Side-chain edits to a minibinder against an archaeal DUF86 protein

The target was a DUF86 domain-containing protein from Archaea. The site was a mostly helical surface that mixed nonpolar side chains with charged and polar ones.

Target sequence: MMKIDRDVLLTRFKKMDNLIQNLKEIKKKPKDEFLSNYLLYLSTQRALEMCINICIDVGNHILSMNKNGKPETYGDIFTELSKLGLIDKELKEILIKMVKFRNLLGHLYMEISNEKIYEILQENLDDFNLFKKEIYSKFKEQLLNEK

Starting binder, 65 residues: MTNREKLQALKEEAENAKPSEYADVLFKLLKILAEVPKSEVAALEPYKKFFHPWVLKNIPPDGSQ

Backbone model:
């Protein structure tokens, strides 16, 4: 049976839930209002980056406790999770794309990416929830047991 | 509380925040910004001028704390 640290997963997922709740409210804003408010899109960008970093951190935790060797890239984390049956192939591909997006954001400080940020806000919040759901279902017994 | 009053209170919280509290400030900022209607955006410019550099400095893109 694969092992995890309950507090690590629950703490990370609680933080992601808070981010997603706020992002869902921002998602309701029209594109023109979003793009015209530089603090709103910067704050949204940082929140989305935190969501993908949480997925990376959870994936790394699982692999560190259950596999020898570390993935060479963050994208490799999700490939390994899929090989272990912890996430499906479609979610793996989406999360690999989110890692590439997060890497691009880390090298760009310009507003040219704000339209992409709005697109991800509209299309991909449910993917973060799906990651949490799939991981939670695989480790449900360990996550429900209070020590 | 008005959105302006919420942003004023959050600005004061942000000015005194420790690094361990920066994410909480961001969460509160996101909640307020989601509530601001288009008609109020211009009136909140002084708070945007405070928070924009604060977020850049204290919430780095790689998520390091």
């Amino acid at each position: 049976m694969m092992k995890i640290d309950r507090d690590v997963l629950l703490t990370r997922f609680k933080k992601m839930d808070n981010l997603i709740q706020n992002l869902k409210e921002i998602k309701k804003k029209p594109k023109d209002e979003f793009l015209s408010n530089y603090l709103l899109y910067l704050s949204t960008q940082r929140a989305l980056e935190m969501c993908i970093n949480i997925c990376i951190d959870v994936g790394n935790h699982i692999l560190s406790m259950n596999k020898n060797g570390k993935p060479e890239t963050y994208g490799d984390i999700f490939t390994e999770l899929s090989k272990l049956g912890l996430i499906d192939k479609e979610l793996k591909e989406i999360l690999i794309k989110m890692v590439k997006f997060r890497n691009l954001l880390g090298h760009l400080y310009m507003e040219i990416s704000n339209e992409k940020i709005y697109e991800i806000l509209q299309e991909n919040l449910d993917d973060f929830n799906l990651f949490k759901k799939e991981i939670y279902s695989k480790f449900k017994e360990q996550l429900l047991n209070e020590k | 509380m008005t959105n302006r009053e919420k942003l004023q209170a959050l600005k004061e919280e942000a000015e005194n925040a420790k690094p361990s509290e920066y994410a909480d400030v961001l969460f509160k900022l996101l909640k307020i910004l989601a509530e601001v209607p288009k008609s109020e955006v211009a009136a909140l410019e002084p708070y945007k001028k405070f928070f924009h550099p604060w977020v850049l400095k204290n919430i780095p893109p790689d998520g390091s704390q």

All structures and binding outcomes described here were computed, and none was measured. Each step edited the reference, meaning the best design so far, and was compared with it. In the starting model, the binder's second helix lay against target Leu19, Asn22, Ile26 and Ser43, its third helix against target Tyr38, Leu39 and Leu42, and its tail loop against target Arg46.

Step 1 introduced p.Pro61Tyr, and predicted binding was much weaker. In the binder's tail, proline had rested against target Arg46 and Gly106. Tyrosine instead contacted target Leu105 and Gly106, hydrogen-bonding to the latter's backbone. Binder Ile59 lost its backbone hydrogen bond to target Arg46, and binder Glu45 its bond to target Tyr38. The long ring may have drawn the tail out of position. The starting design remained the reference.

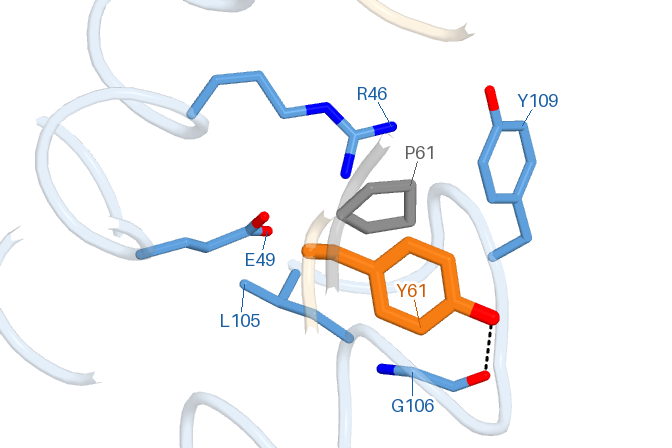
The p.Pro61Tyr edit near target Arg46, Leu105 and Gly106, with the old side chain in gray, the new one in orange and target residues in blue. Here and below, any dashes link polar atoms that lie close in one sampled model; only those that persist from model to model count as bonds in the text.

Step 2, p.Lys38Tyr + p.Ile59Leu, was expected to reduce affinity sharply. In the third helix, binder Lys38 had formed a salt bridge with target Asp32, which an uncharged tyrosine could not keep, although it contacted target Glu33 and Asn37. In the tail, the leucine left target Arg46 for target Tyr38 and Leu42. The whole pose shifted, and neither edit could be blamed separately. Both were discarded.

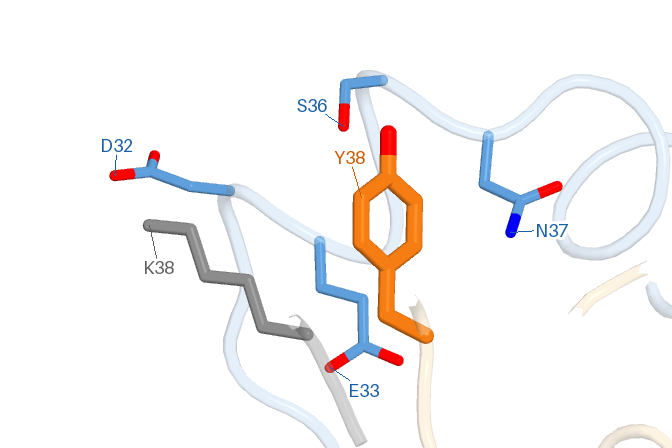
The p.Lys38Tyr edit beside target Asp32, Glu33, Ser36 and Asn37.

In step 3, p.Leu26Ile was predicted to be very harmful and was not kept. The leucine, in the binder's second helix, had touched target Ser43, whereas the variant could not be placed reliably on the target. Isoleucine is the same size but branches next to the backbone, which may have suited the helix or the local packing less well.

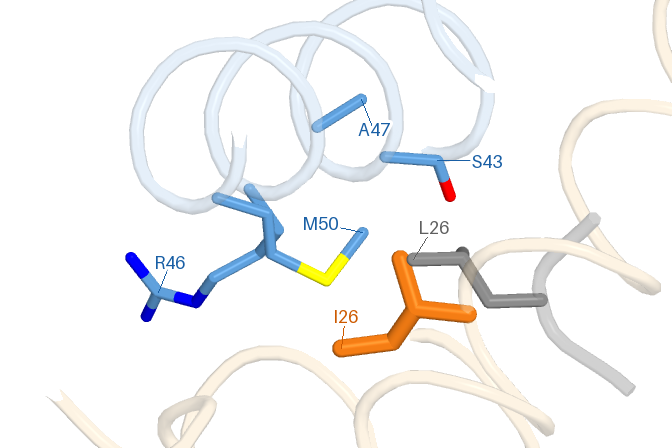
The p.Leu26Ile edit with target Ser43, Arg46, Ala47 and Met50.

With p.Phe51Asp in step 4, predicted binding was greatly reduced. The phenylalanine in the binder's third helix had covered target Leu39, and its replacement left no dependable model of the complex. A short, charged side chain was probably a poor partner for that nonpolar surface. The reference stood.

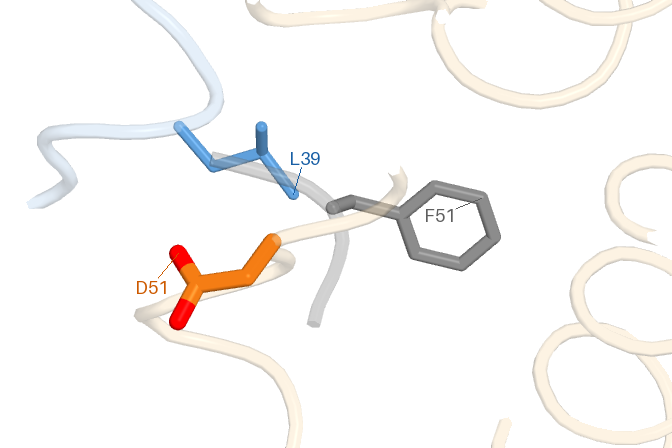
The p.Phe51Asp edit, overlaid on the earlier design's pose, beside target Leu39.

Step 5 combined p.Lys48Met + p.Val55Ile, and predicted binding was stronger. Both positions lay in the binder's third helix. Methionine kept the lysine's contacts with target Tyr38 and Leu39 without bringing a charge to them. Isoleucine kept the valine's contact with target Leu42 and also reached target Ser43, while binder Glu45 lost its hydrogen bond to target Tyr38. This step alone could not apportion the gain. The pair became the new reference.

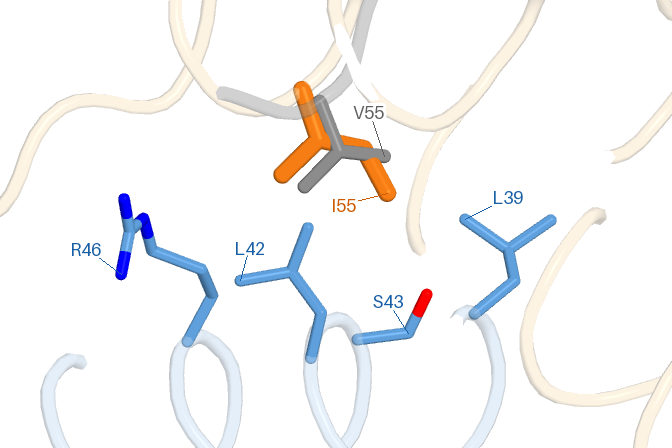
The p.Val55Ile edit among target Leu39, Leu42, Ser43 and Arg46.

Step 6 tested p.Pro60Trp, which was predicted to be harmful. This tail proline had only grazed target Arg46, and tryptophan only grazed target Asn53. Binder Pro61 lost its packing against target Arg46, despite new tail contacts with target Met50 and Asn53. The large ring apparently rearranged the loop without finding a surface of its own, and it was rejected.

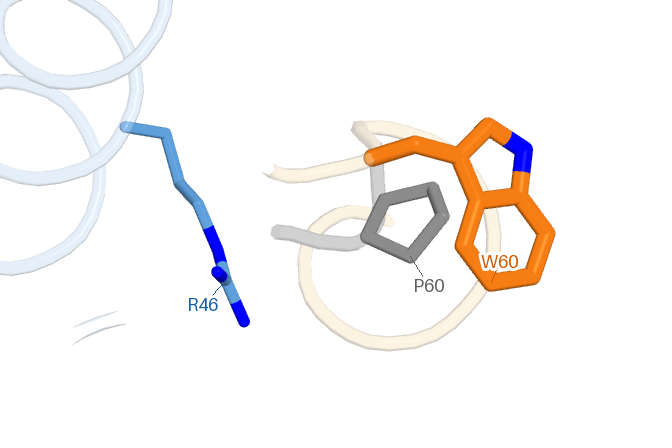
The p.Pro60Trp edit next to target Arg46.

For p.Phe27Ser + p.Ala34Thr in step 7, predicted binding was weaker. In the binder's second helix, Phe27 had spread over target Lys15, Asn18 and Leu19, whereas serine hydrogen-bonded to target Asn18 and, through its backbone, Asn22. Threonine preserved the alanine's contacts with target Glu25 and Lys29 and added target Ile26. Loss of the aromatic cover was a plausible cause, but it was not isolated. Neither edit was retained.

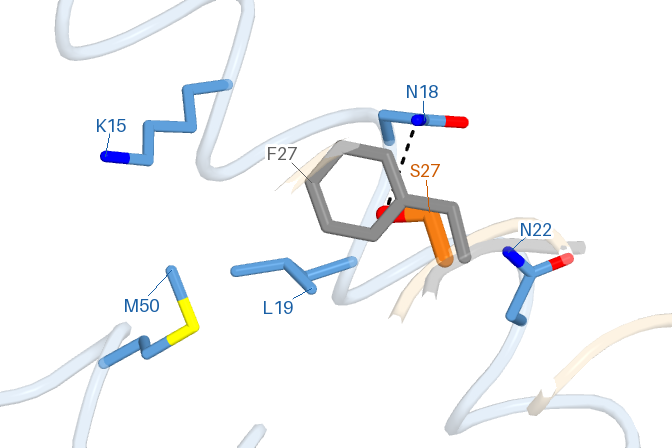
The p.Phe27Ser edit facing target Lys15, Asn18, Leu19, Asn22 and Met50.

Step 8 made p.Leu56Phe, with predicted binding essentially unchanged. The third-helix side chain exchanged target Leu42 for target Tyr109, and binder Phe27 lost contact with target Lys15. One nonpolar contact seemed to substitute for another, and the reference kept its leucine.

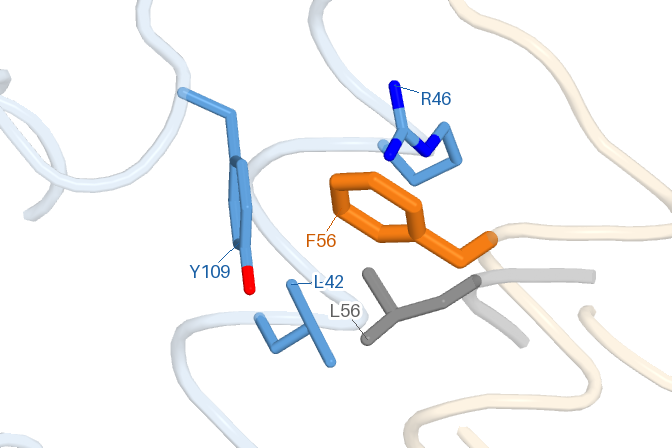
The p.Leu56Phe edit near target Leu42, Arg46 and Tyr109.

In step 9, p.Leu30Phe was expected to reduce affinity greatly. The leucine had projected from the binder's second helix between target Asn22, Ile26 and Ser43. With phenylalanine, the binding arrangement became uncertain, suggesting that this space did not accommodate a broad, rigid ring. The edit was dropped.

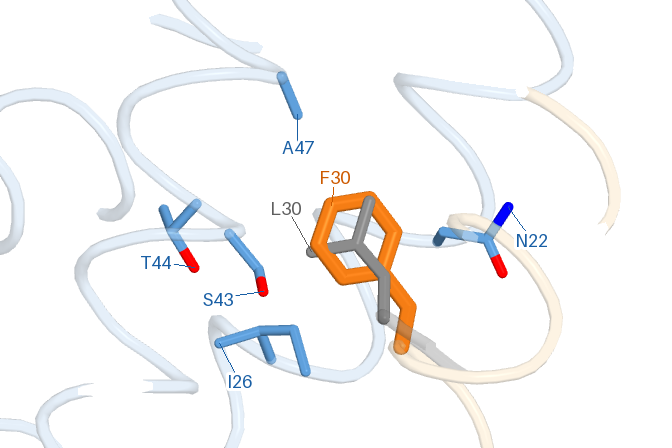
The p.Leu30Phe edit amid target Asn22, Ile26, Ser43, Thr44 and Ala47.

Step 10, p.Ile55Ser, made predicted binding far weaker and was not adopted. Binder Ile55 had lain against target Leu42 and Ser43, and the serine variant found no convincing placement. A small polar side chain presumably left the target leucine without a nonpolar partner.

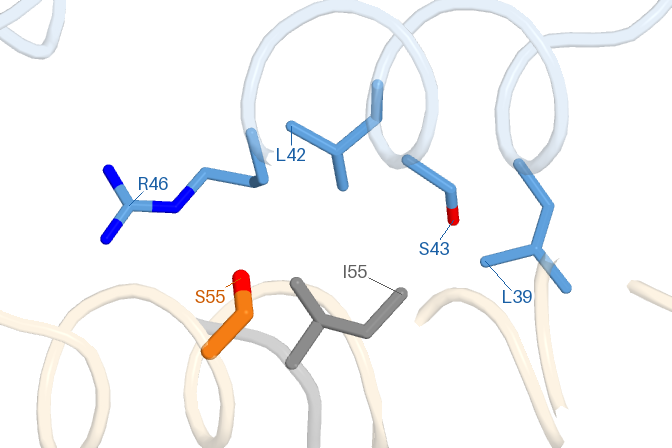
The p.Ile55Ser edit with target Leu39, Leu42, Ser43 and Arg46.

In step 11, p.Leu29Phe + p.Ala34Ser was predicted to be strongly harmful. In the second helix, binder Leu29 had contacted target Leu39, while binder Ala34 had touched target Glu25 and made a backbone hydrogen bond to target Lys29. The variant's position on the target was unresolved, so its contacts could not show whether added bulk or added polarity mattered more. The reference was retained.

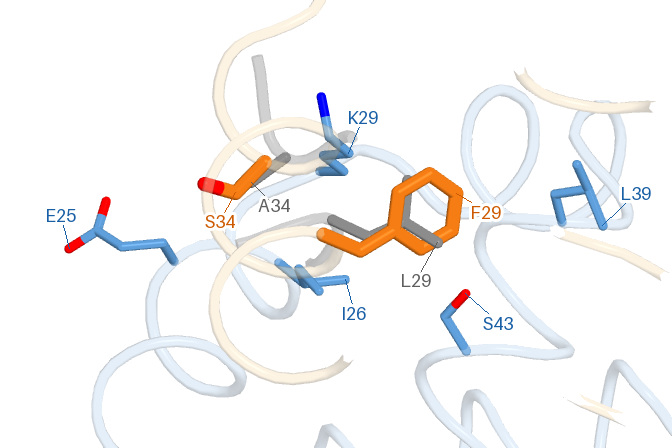
The p.Leu29Phe + p.Ala34Ser edits with target Glu25, Ile26, Lys29, Leu39 and Ser43.

Step 12 paired p.Val41Asn + p.Pro61Trp, and predicted binding was reduced. In the binder's third helix, asparagine replaced the valine's packing against target Asn37 with hydrogen bonds to target Ser36 and Asn37. In the tail, tryptophan left target Arg46 and spread over target Gln45, Glu49, Leu105 and Gly106. These added contacts did not explain the decline, and both edits were set aside.

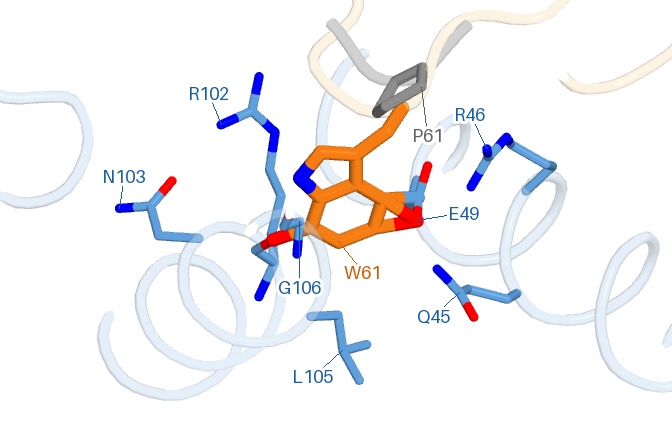
The p.Pro61Trp edit near target Gln45, Arg46, Glu49, Leu105 and Gly106.

With p.Leu30His + p.Gly63Glu in step 13, predicted binding was much weaker. Histidine kept the leucine's target neighbors, added target Leu23 and Thr44, and hydrogen-bonded to target Ser43 and Thr44. In the tail, glutamate formed a salt bridge with target Lys15, where glycine had made no lasting contact. However, binder Phe27 lost target Lys15 and binder Ala34 lost target Glu25. A poorly fitting ring at binder position 30 would agree with step 9, although the paired edit left this unproven. Neither was carried forward.

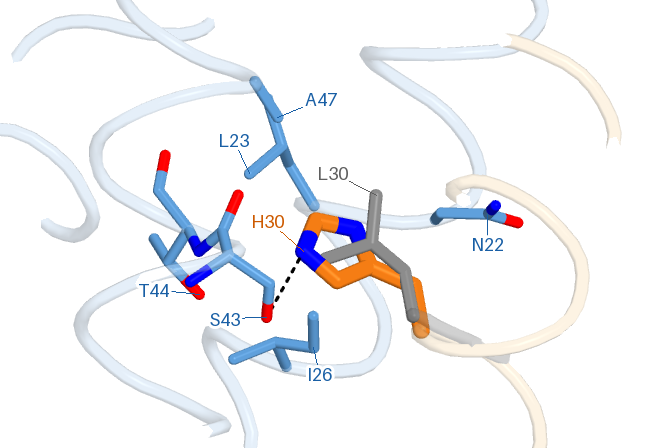
The p.Leu30His edit among target Asn22, Leu23, Ile26, Ser43 and Thr44.

Step 14 applied p.Ile55Val, and predicted binding was improved. The restored valine kept target Leu42 and gave up target Ser43, and binder Glu45 regained its hydrogen bond to target Tyr38. The smaller nonpolar side chain may have let the third helix settle better. This design became the reference. Because it differed from the start only by p.Lys48Met, the gain in step 5 could now be credited to the methionine.

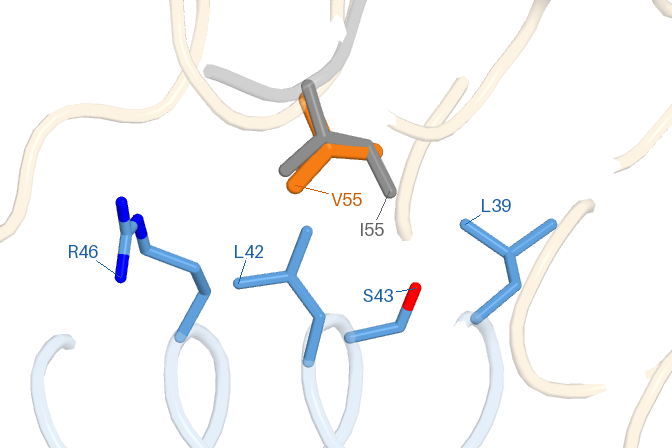
The p.Ile55Val edit beside target Leu39, Leu42, Ser43 and Arg46.

In step 15, p.Ala34Tyr + p.Lys49Val was expected to reduce affinity substantially. Tyrosine retained the alanine's contacts and added packing against target Ile26 and Lys29. At binder position 49, in the third helix, both lysine and valine only brushed target Tyr38. Binder Glu45 again lost its hydrogen bond to that residue, but the contacts did not account for so large a decline. The pair was discarded.

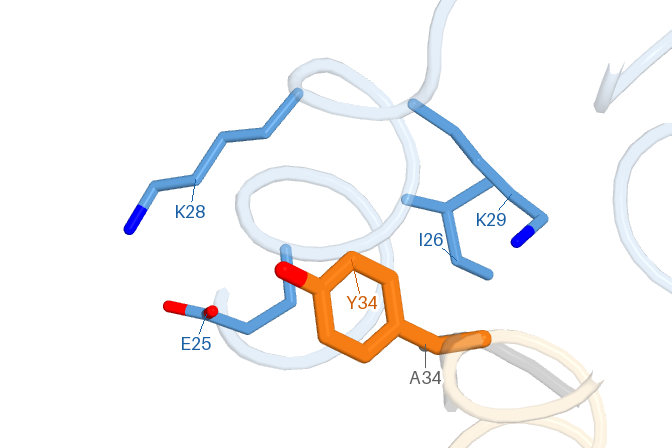
The p.Ala34Tyr edit near target Glu25, Ile26, Lys28 and Lys29.

Step 16 introduced p.Leu26Ala, which was predicted to be very harmful. Alanine lost the leucine's contact with target Ser43 and scarcely reached target Met50. Along the same helix, binder Phe27 and Ala34 lost target Lys15 and Glu25, respectively. A methyl group was probably too short to support the helix here, and the reference stood.

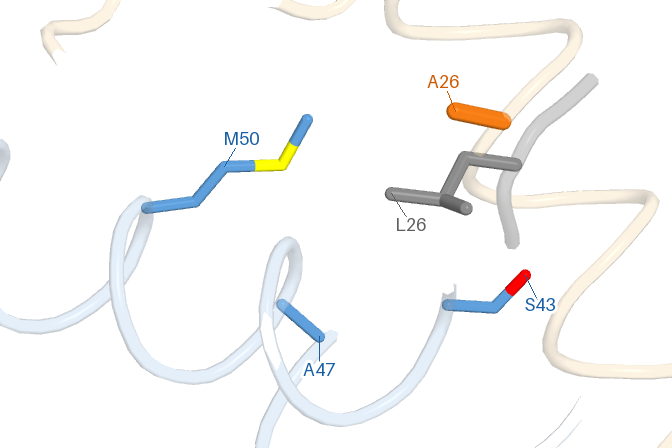
The p.Leu26Ala edit facing target Ser43, Ala47 and Met50.

In step 17, p.Pro61His was predicted to be harmless, though no clear gain. Histidine gave up target Arg46 but contacted target Glu49, Arg102, Leu105 and Gly106, hydrogen-bonding to Glu49 and the Arg102 backbone. These interactions may have offset the loss of proline in a way that the larger tyrosine's did not. Proline was kept.

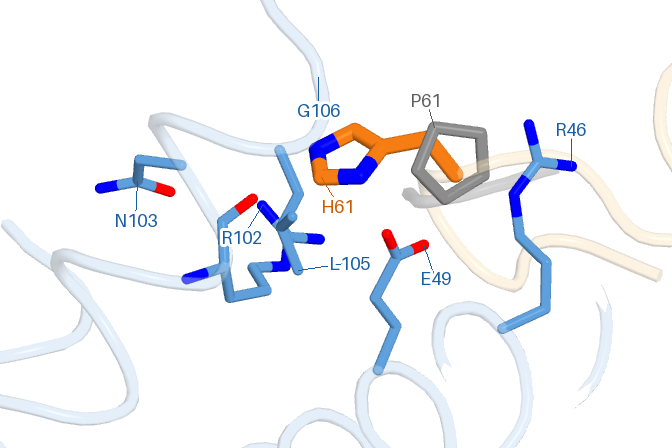
The p.Pro61His edit with target Arg46, Glu49, Arg102, Leu105 and Gly106.

Step 18, p.Leu26Phe, was expected to enhance affinity. Where leucine had touched target Ser43, phenylalanine also reached target Arg46, Ala47 and Met50. In the tail, binder Ile59 gained target Met50 and binder Pro61 traded target Gly106 for Glu49, while binder Phe27 lost target Lys15. The ring appeared to fill a space that leucine, isoleucine and alanine could not. The edit was adopted.

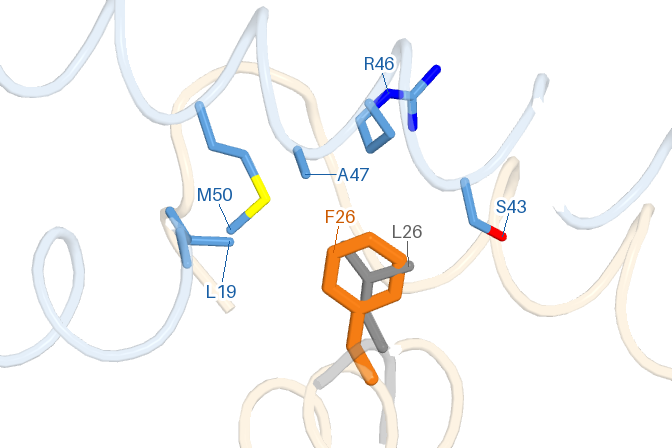
The p.Leu26Phe edit among target Leu19, Ser43, Arg46, Ala47 and Met50.

The best design overall carried p.Leu26Phe + p.Lys48Met. Its predicted binding was much stronger than that of the start, and its interface was modelled with confidence.

Final binder: MTNREKLQALKEEAENAKPSEYADVFFKLLKILAEVPKSEVAALEPYMKFFHPWVLKNIPPDGSQ

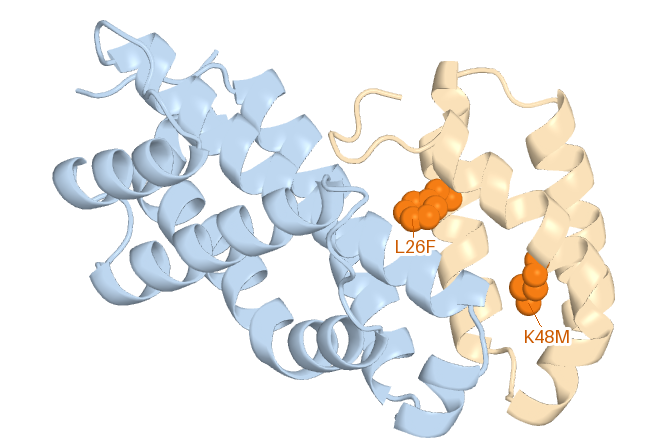
The whole final complex, with the target in pale blue, the binder in pale orange and the side chains that differ from the start as orange spheres.

For this target, the predictions favored nonpolar side chains matched to the available space. In the binder's second helix, they favored phenylalanine at 26 against target Ser43, Arg46, Ala47 and Met50, and leucine at 30 between target Asn22, Ile26 and Ser43. In the third helix, they favored uncharged methionine at 48 and phenylalanine at 51 over target Tyr38 and Leu39, with compact valine at 55 near target Leu42 and Arg46. Binder Phe27, Leu29, Ala34, Lys38 and Ile59 also seemed worth keeping, although they were changed only in pairs. Binder position 56 tolerated phenylalanine, and position 61 histidine.

The predictions disfavored alanine or isoleucine at binder position 26, rings at 30, small polar or charged residues at 51 and 55, and tryptophan at 60 or tyrosine at 61 in the tail. Added hydrogen bonds or salt bridges were no assurance of stronger predicted binding, and both retained edits improved it with nonpolar side chains at positions already touching the target.